Scientist: How does a binder cover a helical surface where greasy side chains lie among charged ones? The target is human proteasome subunit beta type-10.

Target sequence: TTIAGLVFQDGVILGADTRATNDSVVADKSCEKIHFIAPKIYCCGAGVAADAEMTTRMVASKMELHALSTGREPRVATVTRILRQTLFRYQGHVGASLIVGGVDLTGPQLYGVHPHGSYSRLPFTALGSGQDAALAVLEDRFQPNMTLEAAQGLLVEAVTAGILGDLGSGGNVDACVITKTGAKLLRTLSSPTEPVKRSGRYHFVPGTTAVLTQTVKPLTLELVEETVQAMEVE

Starting minibinder, 68 residues: SSDDDDEEKAKKKARLLKLLPRMIPLLFEFIERVKKRKKDDDDKKKDKEMFEDFIELIIEIIKELKKL

The two are predicted to dock like this:
Amino acid sequence: TTIAGLVFQDGVILGADTRATNDSVVADKSCEKIHFIAPKIYCCGAGVAADAEMTTRMVASKMELHALSTGREPRVATVTRILRQTLFRYQGHVGASLIVGGVDLTGPQLYGVHPHGSYSRLPFTALGSGQDAALAVLEDRFQPNMTLEAAQGLLVEAVTAGILGDLGSGGNVDACVITKTGAKLLRTLSSPTEPVKRSGRYHFVPGTTAVLTQTVKPLTLELVEETVQAMEVE
Amino acid sequence: SSDDDDEEKAKKKARLLKLLPRMIPLLFEFIERVKKRKKDDDDKKKDKEMFEDFIELIIEIIKELKKL
């Protein structure tokens, strides 16, 4: 899984890959990893089991009730604390990572939550098995006060680096743009792993060259998640 | 004005009335998952705590509806 987020001029953008796996086999190519919590607060999960969607929906209902009771929109920091406590209590595992992003009265905020429970507010972050590739892109190109267009391009590039560089990540790039006026979920904003459609130019190629860098390694992704399977023998 | 207050109160009541029936499918989905799971004592404690959280949330929704 590759999840990422960054703060930009007008808000926060979150991004995620769409691969779900089961015992080293791809179980879903378009899994939704960006979850609604409140109108201007969303989260992404890495290492999250099926129980996490049910728990996230319960937390979203709690936040709606709280907003109705108080007449105030929920704070991103409060949602982050509650979501961390609830998921870690009910998941029963170590290993879940979260990115929480949103806009409240104090402006745009992004939180990263690590598997052992530590968390921090960040201008950008990436988590999951593909986090190193995504972080390298973010650290290289992030600037304060980026426009939406620049931030969206950077986010897509970062998540794409995770998809292409990590066997546990794949599928499409989903994104969610959150501003003071609302949120927009962008399913399948990019499809970096779709095969390049071969054109007639291969009928007229003056010379054949090795195209390994262009033809992305779809075949090599099928078999290599053996580390998790080896643990199961015990 | 009192007309504005009545309209806001009606909107709040409508949203609370939509929230309550959304909790029922979540609770049944949770119960079905608990039934299918092999359990040890730690799992039983976590399932009980989560069930109690569902029930508490439903009760709080009903309390807010009674205020209206």

Colleague: It must bury the target's Met54, Met58, Leu65, Leu68 and Tyr90 while accommodating charges such as Asp51, Arg57 and Glu64. All structures and outcomes here are computed, not measured.

Scientist: The first step is K46M, in the binder's second helix. What happens?

Colleague: Predicted binding is essentially unchanged, so the start remains the incumbent, the best design so far. Lysine rests against target Gly92, whereas methionine meets Asp51 and Tyr90. Salt bridges lost elsewhere may offset that.

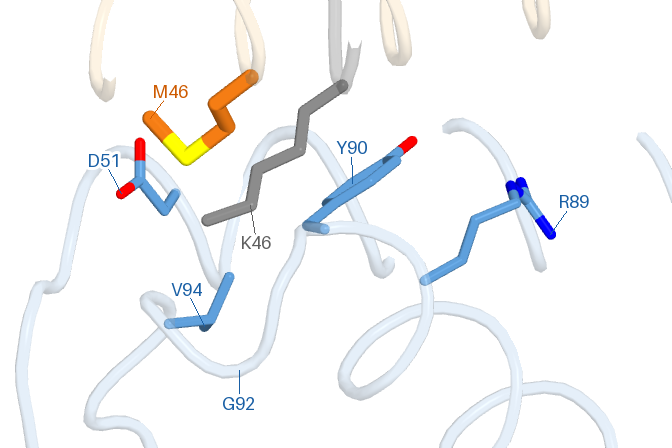
K46M is shown near target Asp51, Tyr90 and Gly92, with the old side chain gray, the new one orange and target residues blue. Only one of the repeated predictions is pictured each time, with dashes for its possible hydrogen bonds; the text goes by what most predictions agree on, which may be fewer bonds.

Scientist: And L19D/M23S, in the first helix?

Colleague: The pair is predicted to weaken binding and is dropped. Binder Leu19 lies across target Ser61, Glu64 and Leu65; aspartate instead pairs with Arg57, and the binder shifts. Its residue 23 goes from grazing target Ser61 to grazing Arg57. Lost hydrophobic cover is a plausible cause, though neither substitution is isolated.

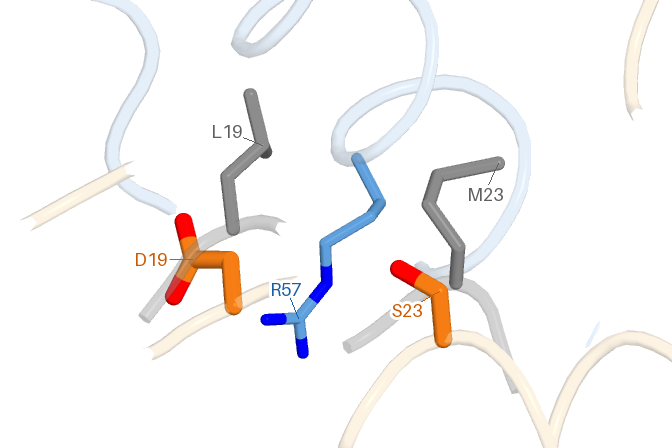
L19D/M23S appears beside target Arg57, with the old binder laid onto the new pose.

Scientist: What about K12W, earlier in that helix?

Colleague: It is inferior by the score. Lysine contacts target Leu68 and hydrogen-bonds to its backbone. Tryptophan reaches Leu68 and Ser69 without that bond, and binder Arg15 loses its salt bridge to target Glu64. The bulky ring may unsettle its neighbors.

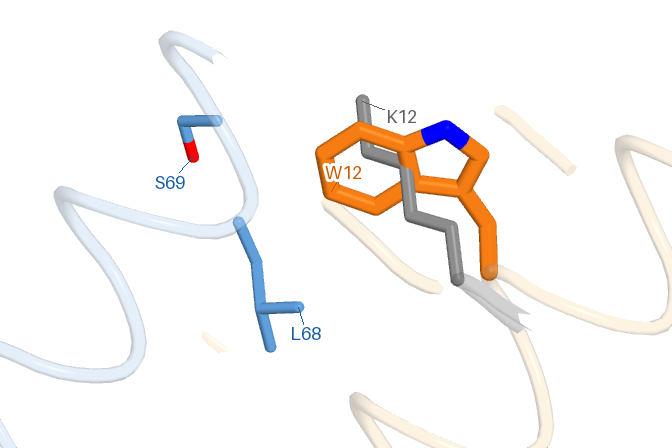
K12W is shown with target Leu68 and Ser69.

Scientist: How does E64S fare, near the binder's C-terminus?

Colleague: About level by the score, so it isn't kept. Glutamate leans on target Leu65 and hydrogen-bonds to Ser69, while serine scarcely reaches either. Those contacts appear dispensable.

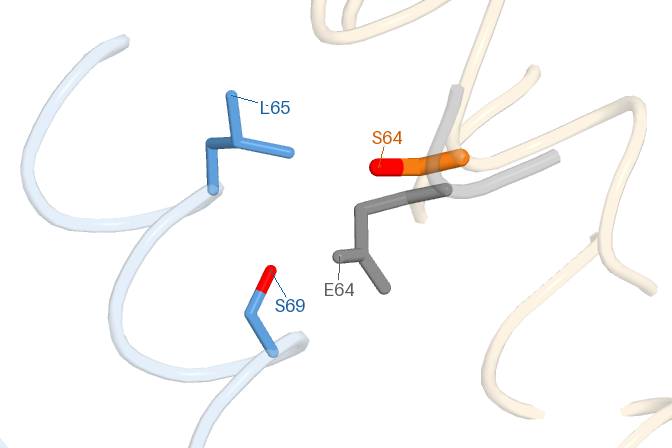
E64S is shown with target Leu65 and Ser69.

Scientist: And D3G/R15Q/L57A together?

Colleague: They are predicted to destabilize the complex, so the start stands. Binder residue 3 has no stable contact either way. Gln15 still touches target Leu68 but loses arginine's salt bridge to Glu64. In the second helix, alanine gives up most of leucine's contact with target Ser61, Lys62 and Leu65. Either loss could matter.

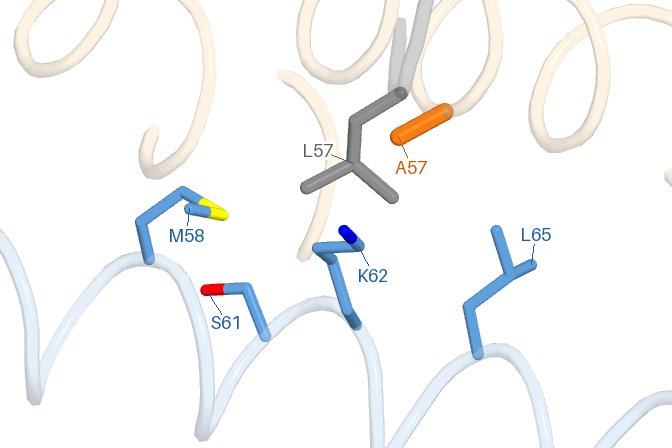
L57A is shown with target Met58, Ser61, Lys62 and Leu65.

Scientist: What does E49L do in the second helix?

Colleague: It is predicted to strengthen binding slightly, giving a new incumbent. Glutamate contacts target Tyr90, with a backbone hydrogen bond; leucine lies against both Arg89 and Tyr90. A nonpolar side chain may better suit the ring and arginine's hydrocarbon stem.

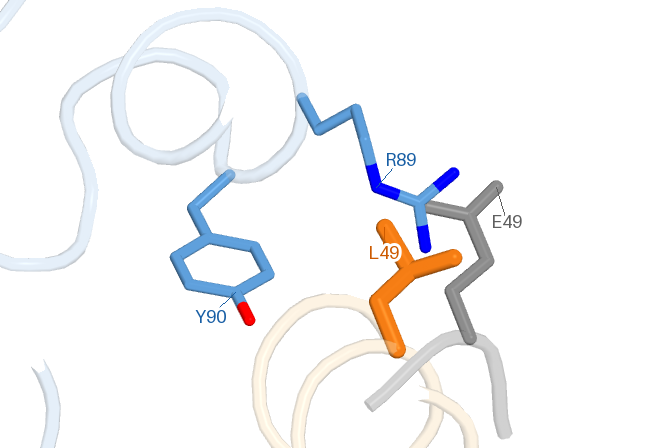
E49L is shown with target Arg89 and Tyr90.

Scientist: Then D42K/F54M, on the same helix?

Colleague: Slightly superior by the score, and both carry forward. Binder residue 42 stays against target His93. Phenylalanine touches target Met58, while the new methionine also reaches target Met54. Its flexibility may improve the fit, but the credit belongs to the pair.

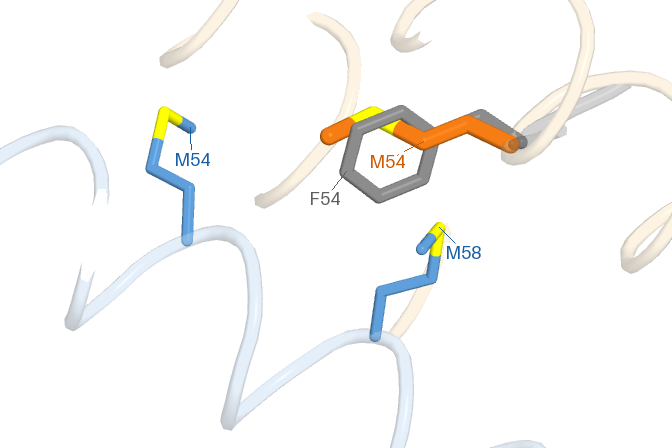
F54M is shown with the target's Met54 and Met58.

Scientist: What comes of D5E/R33M, in the first helix?

Colleague: Predicted binding hardly moves, and the incumbent stays. Binder residue 5 has no lasting partner before or after. Methionine retains arginine's contact with target Ala50 and Met54 but forfeits a hydrogen bond to Ala50's backbone and a salt bridge to Glu53. Nonpolar contact may suffice here.

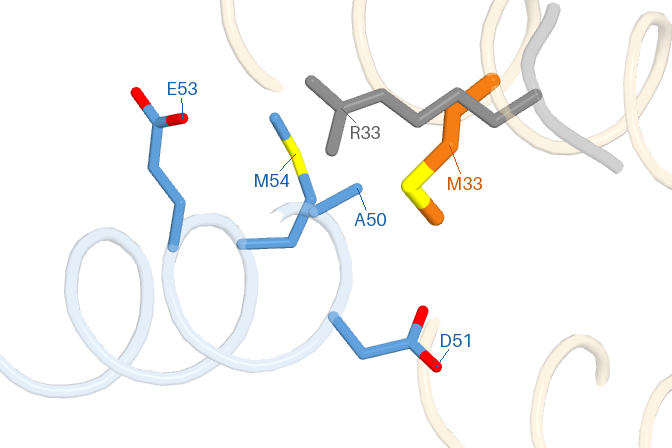
R33M is shown with target Ala50, Asp51, Glu53 and Met54.

Scientist: And the charge reversal D43K, early in the second helix?

Colleague: That design is predicted to bind slightly more tightly and becomes the incumbent. Aspartate has no consistent partner, whereas lysine forms a salt bridge with target Asp51. Binder Lys42 also gains a backbone hydrogen bond with target His93. Complementary charge probably helps.

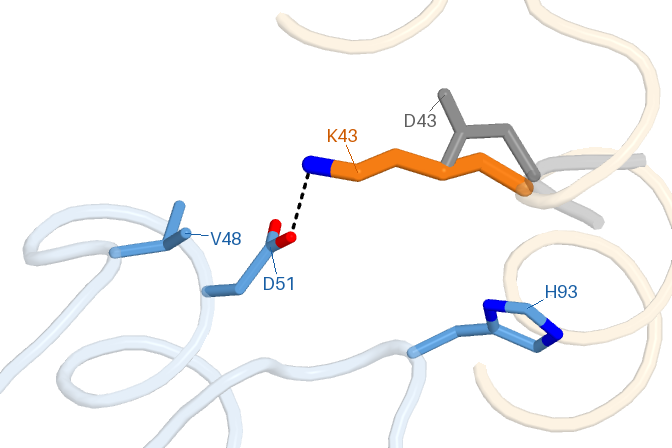
D43K is shown with target Val48, Asp51 and His93.

Scientist: How about M23T/R33M, in the first helix?

Colleague: This step is predicted to stabilize the complex, and both substitutions are kept. Where binder Met23 simply rests on target Ser61, threonine hydrogen-bonds to it. Binder Met33 preserves arginine's contact with target Ala50 and Met54. The earlier tie involving R33M points toward threonine, but the background differs, so that remains an inference.

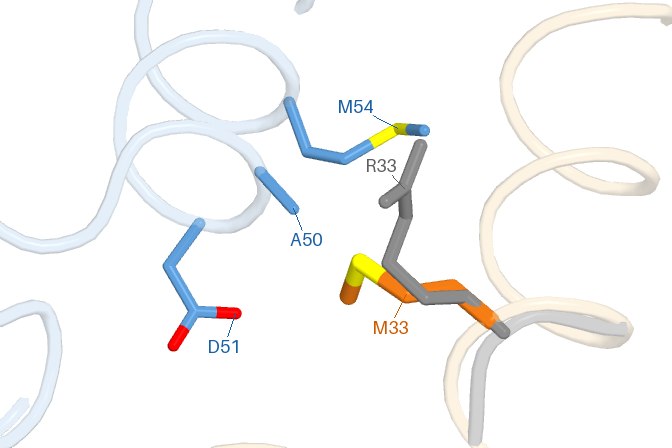
R33M is shown with target Ala50, Asp51 and Met54.

Scientist: What about K46M/D47Y, in the second helix?

Colleague: No appreciable change by the score, so neither stays. Methionine keeps target Tyr90 and His93 and adds Val94, but surrenders lysine's salt bridge to Asp51. Tyrosine replaces a like-charge encounter with target Asp51 by a hydrogen bond, and touches target Met54. Binder Arg37 also loses its bridge to that aspartate, so gains and losses may cancel.

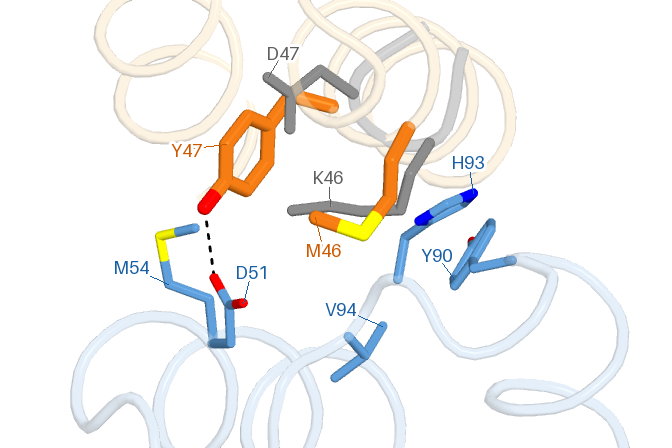
K46M/D47Y is shown with target Asp51, Met54, Tyr90, His93 and Val94.

Scientist: And K12M/M50I, one in each helix?

Colleague: The variant is predicted to bind more weakly and is set aside. Binder Met12 only brushes target Leu68, which lysine lies against. Binder Met50 spans target Met54 and Tyr90, while the shorter, branched isoleucine reaches just Tyr90. Either loss of cover might be responsible.

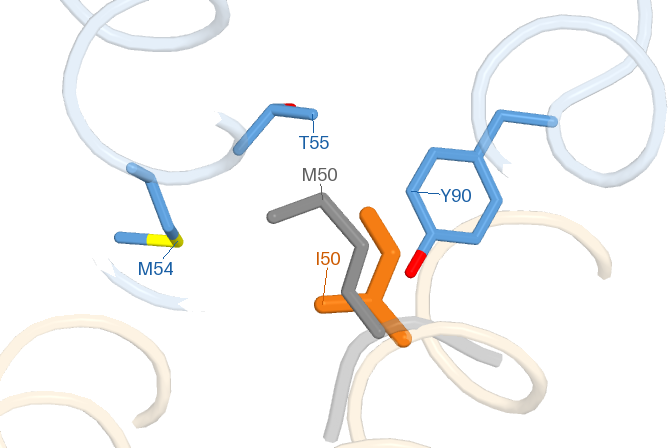
M50I is shown with target Met54, Thr55 and Tyr90.

Scientist: What follows from M33V/K45L?

Colleague: A tie by the score, leaving the incumbent in place. Valine holds target Ala50 but loses methionine's reach to Met54. Binder residue 45, in the second helix, only skims target Gln91 in either form. The contacts don't clearly explain why the shortening is tolerated.

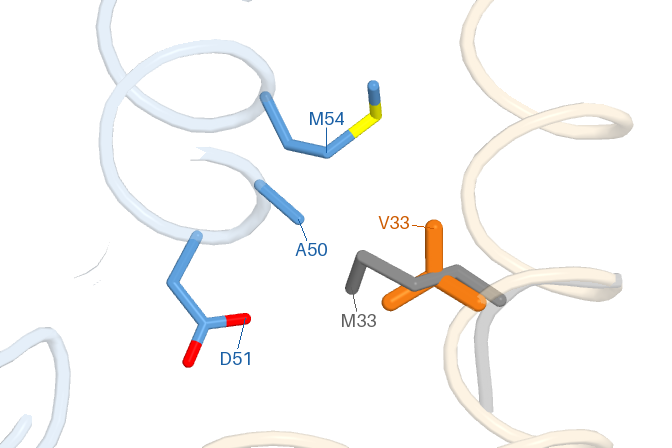
M33V is shown with target Ala50, Asp51 and Met54.

Scientist: And K12L/P25R/K46M?

Colleague: Together they are predicted to strengthen binding slightly, and all are adopted. Leucine takes over lysine's contact with target Leu68. Binder Met46 again trades a bridge to target Asp51 for contact with Val94. Binder residue 25 has no persistent target contact either way, though replacing proline could steady the first helix. K46M alone is neutral in the starting design, and no single substitution can claim this gain.

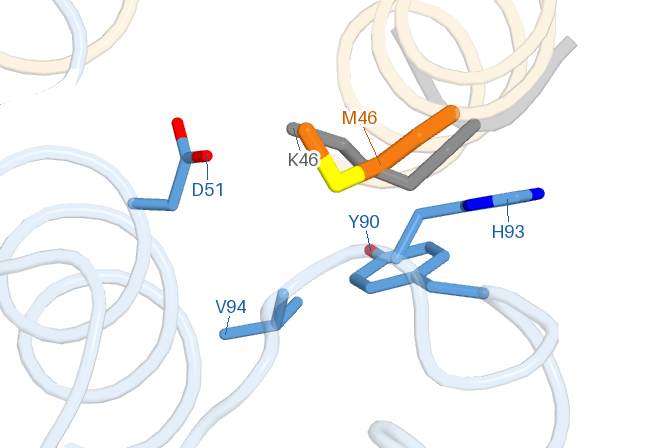
K46M is shown with target Asp51, Tyr90, His93 and Val94.

Scientist: What does R15K do, in the first helix?

Colleague: Predicted binding stays about the same, so arginine remains. Both long, positive side chains lie against target Leu68, which may make them interchangeable. Binder Lys36 picks up contacts with target Glu226 through Val228, without evident benefit.

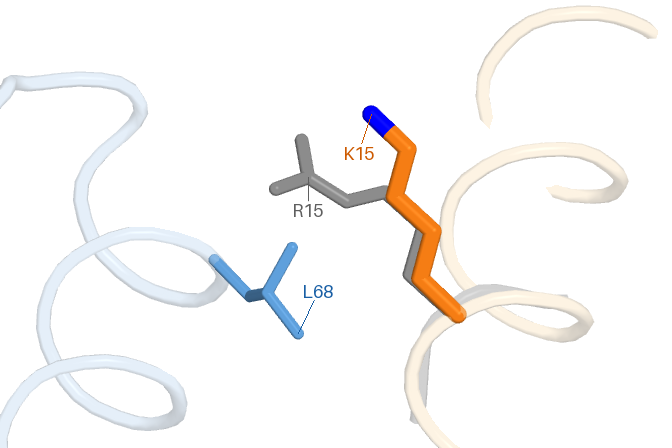
R15K is shown with target Leu68.

Scientist: Which design is best overall?

Colleague: The one carrying K12L/M23T/P25R/R33M/D42K/D43K/K46M/E49L/F54M. It is predicted to bind far more tightly than the start, with a confidently modelled interface.

Final sequence: SSDDDDEEKAKLKARLLKLLPRTIRLLFEFIEMVKKRKKDDKKKKMDKLMFEDMIELIIEIIKELKKL

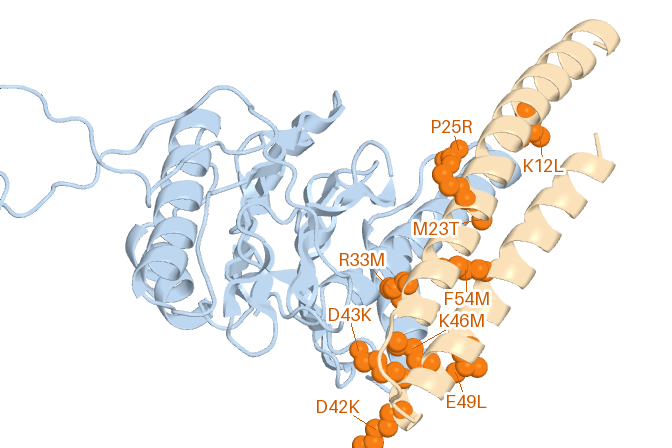
The final complex is shown with the target pale blue, the binder pale orange and side chains that differ from the start as orange spheres.

Scientist: So what does this target want from a binder?

Colleague: The predictions favor a broad nonpolar face across two helices. Binder Leu12 and Leu16 cover target Leu68, while binder Leu19, Leu57 and Ile61 cover the target's Ser61 to Leu65 stretch. Binder Leu26, Phe30, Met33 and Met54 meet target Met54 and Met58, and binder Met46, Leu49 and Met50 gather around target Tyr90.

They also favor matched polar partners: binder Thr23 for target Ser61, binder Arg37 and Lys43 for target Asp51, binder Arg22 for target Glu64, and binder Glu29 and Asp53 for target Arg57 and Arg89, respectively.

They disfavor tryptophan at binder position 12. With less certainty, since these come in combinations, they also disfavor aspartate at 19 and shorter side chains at 50 and 57.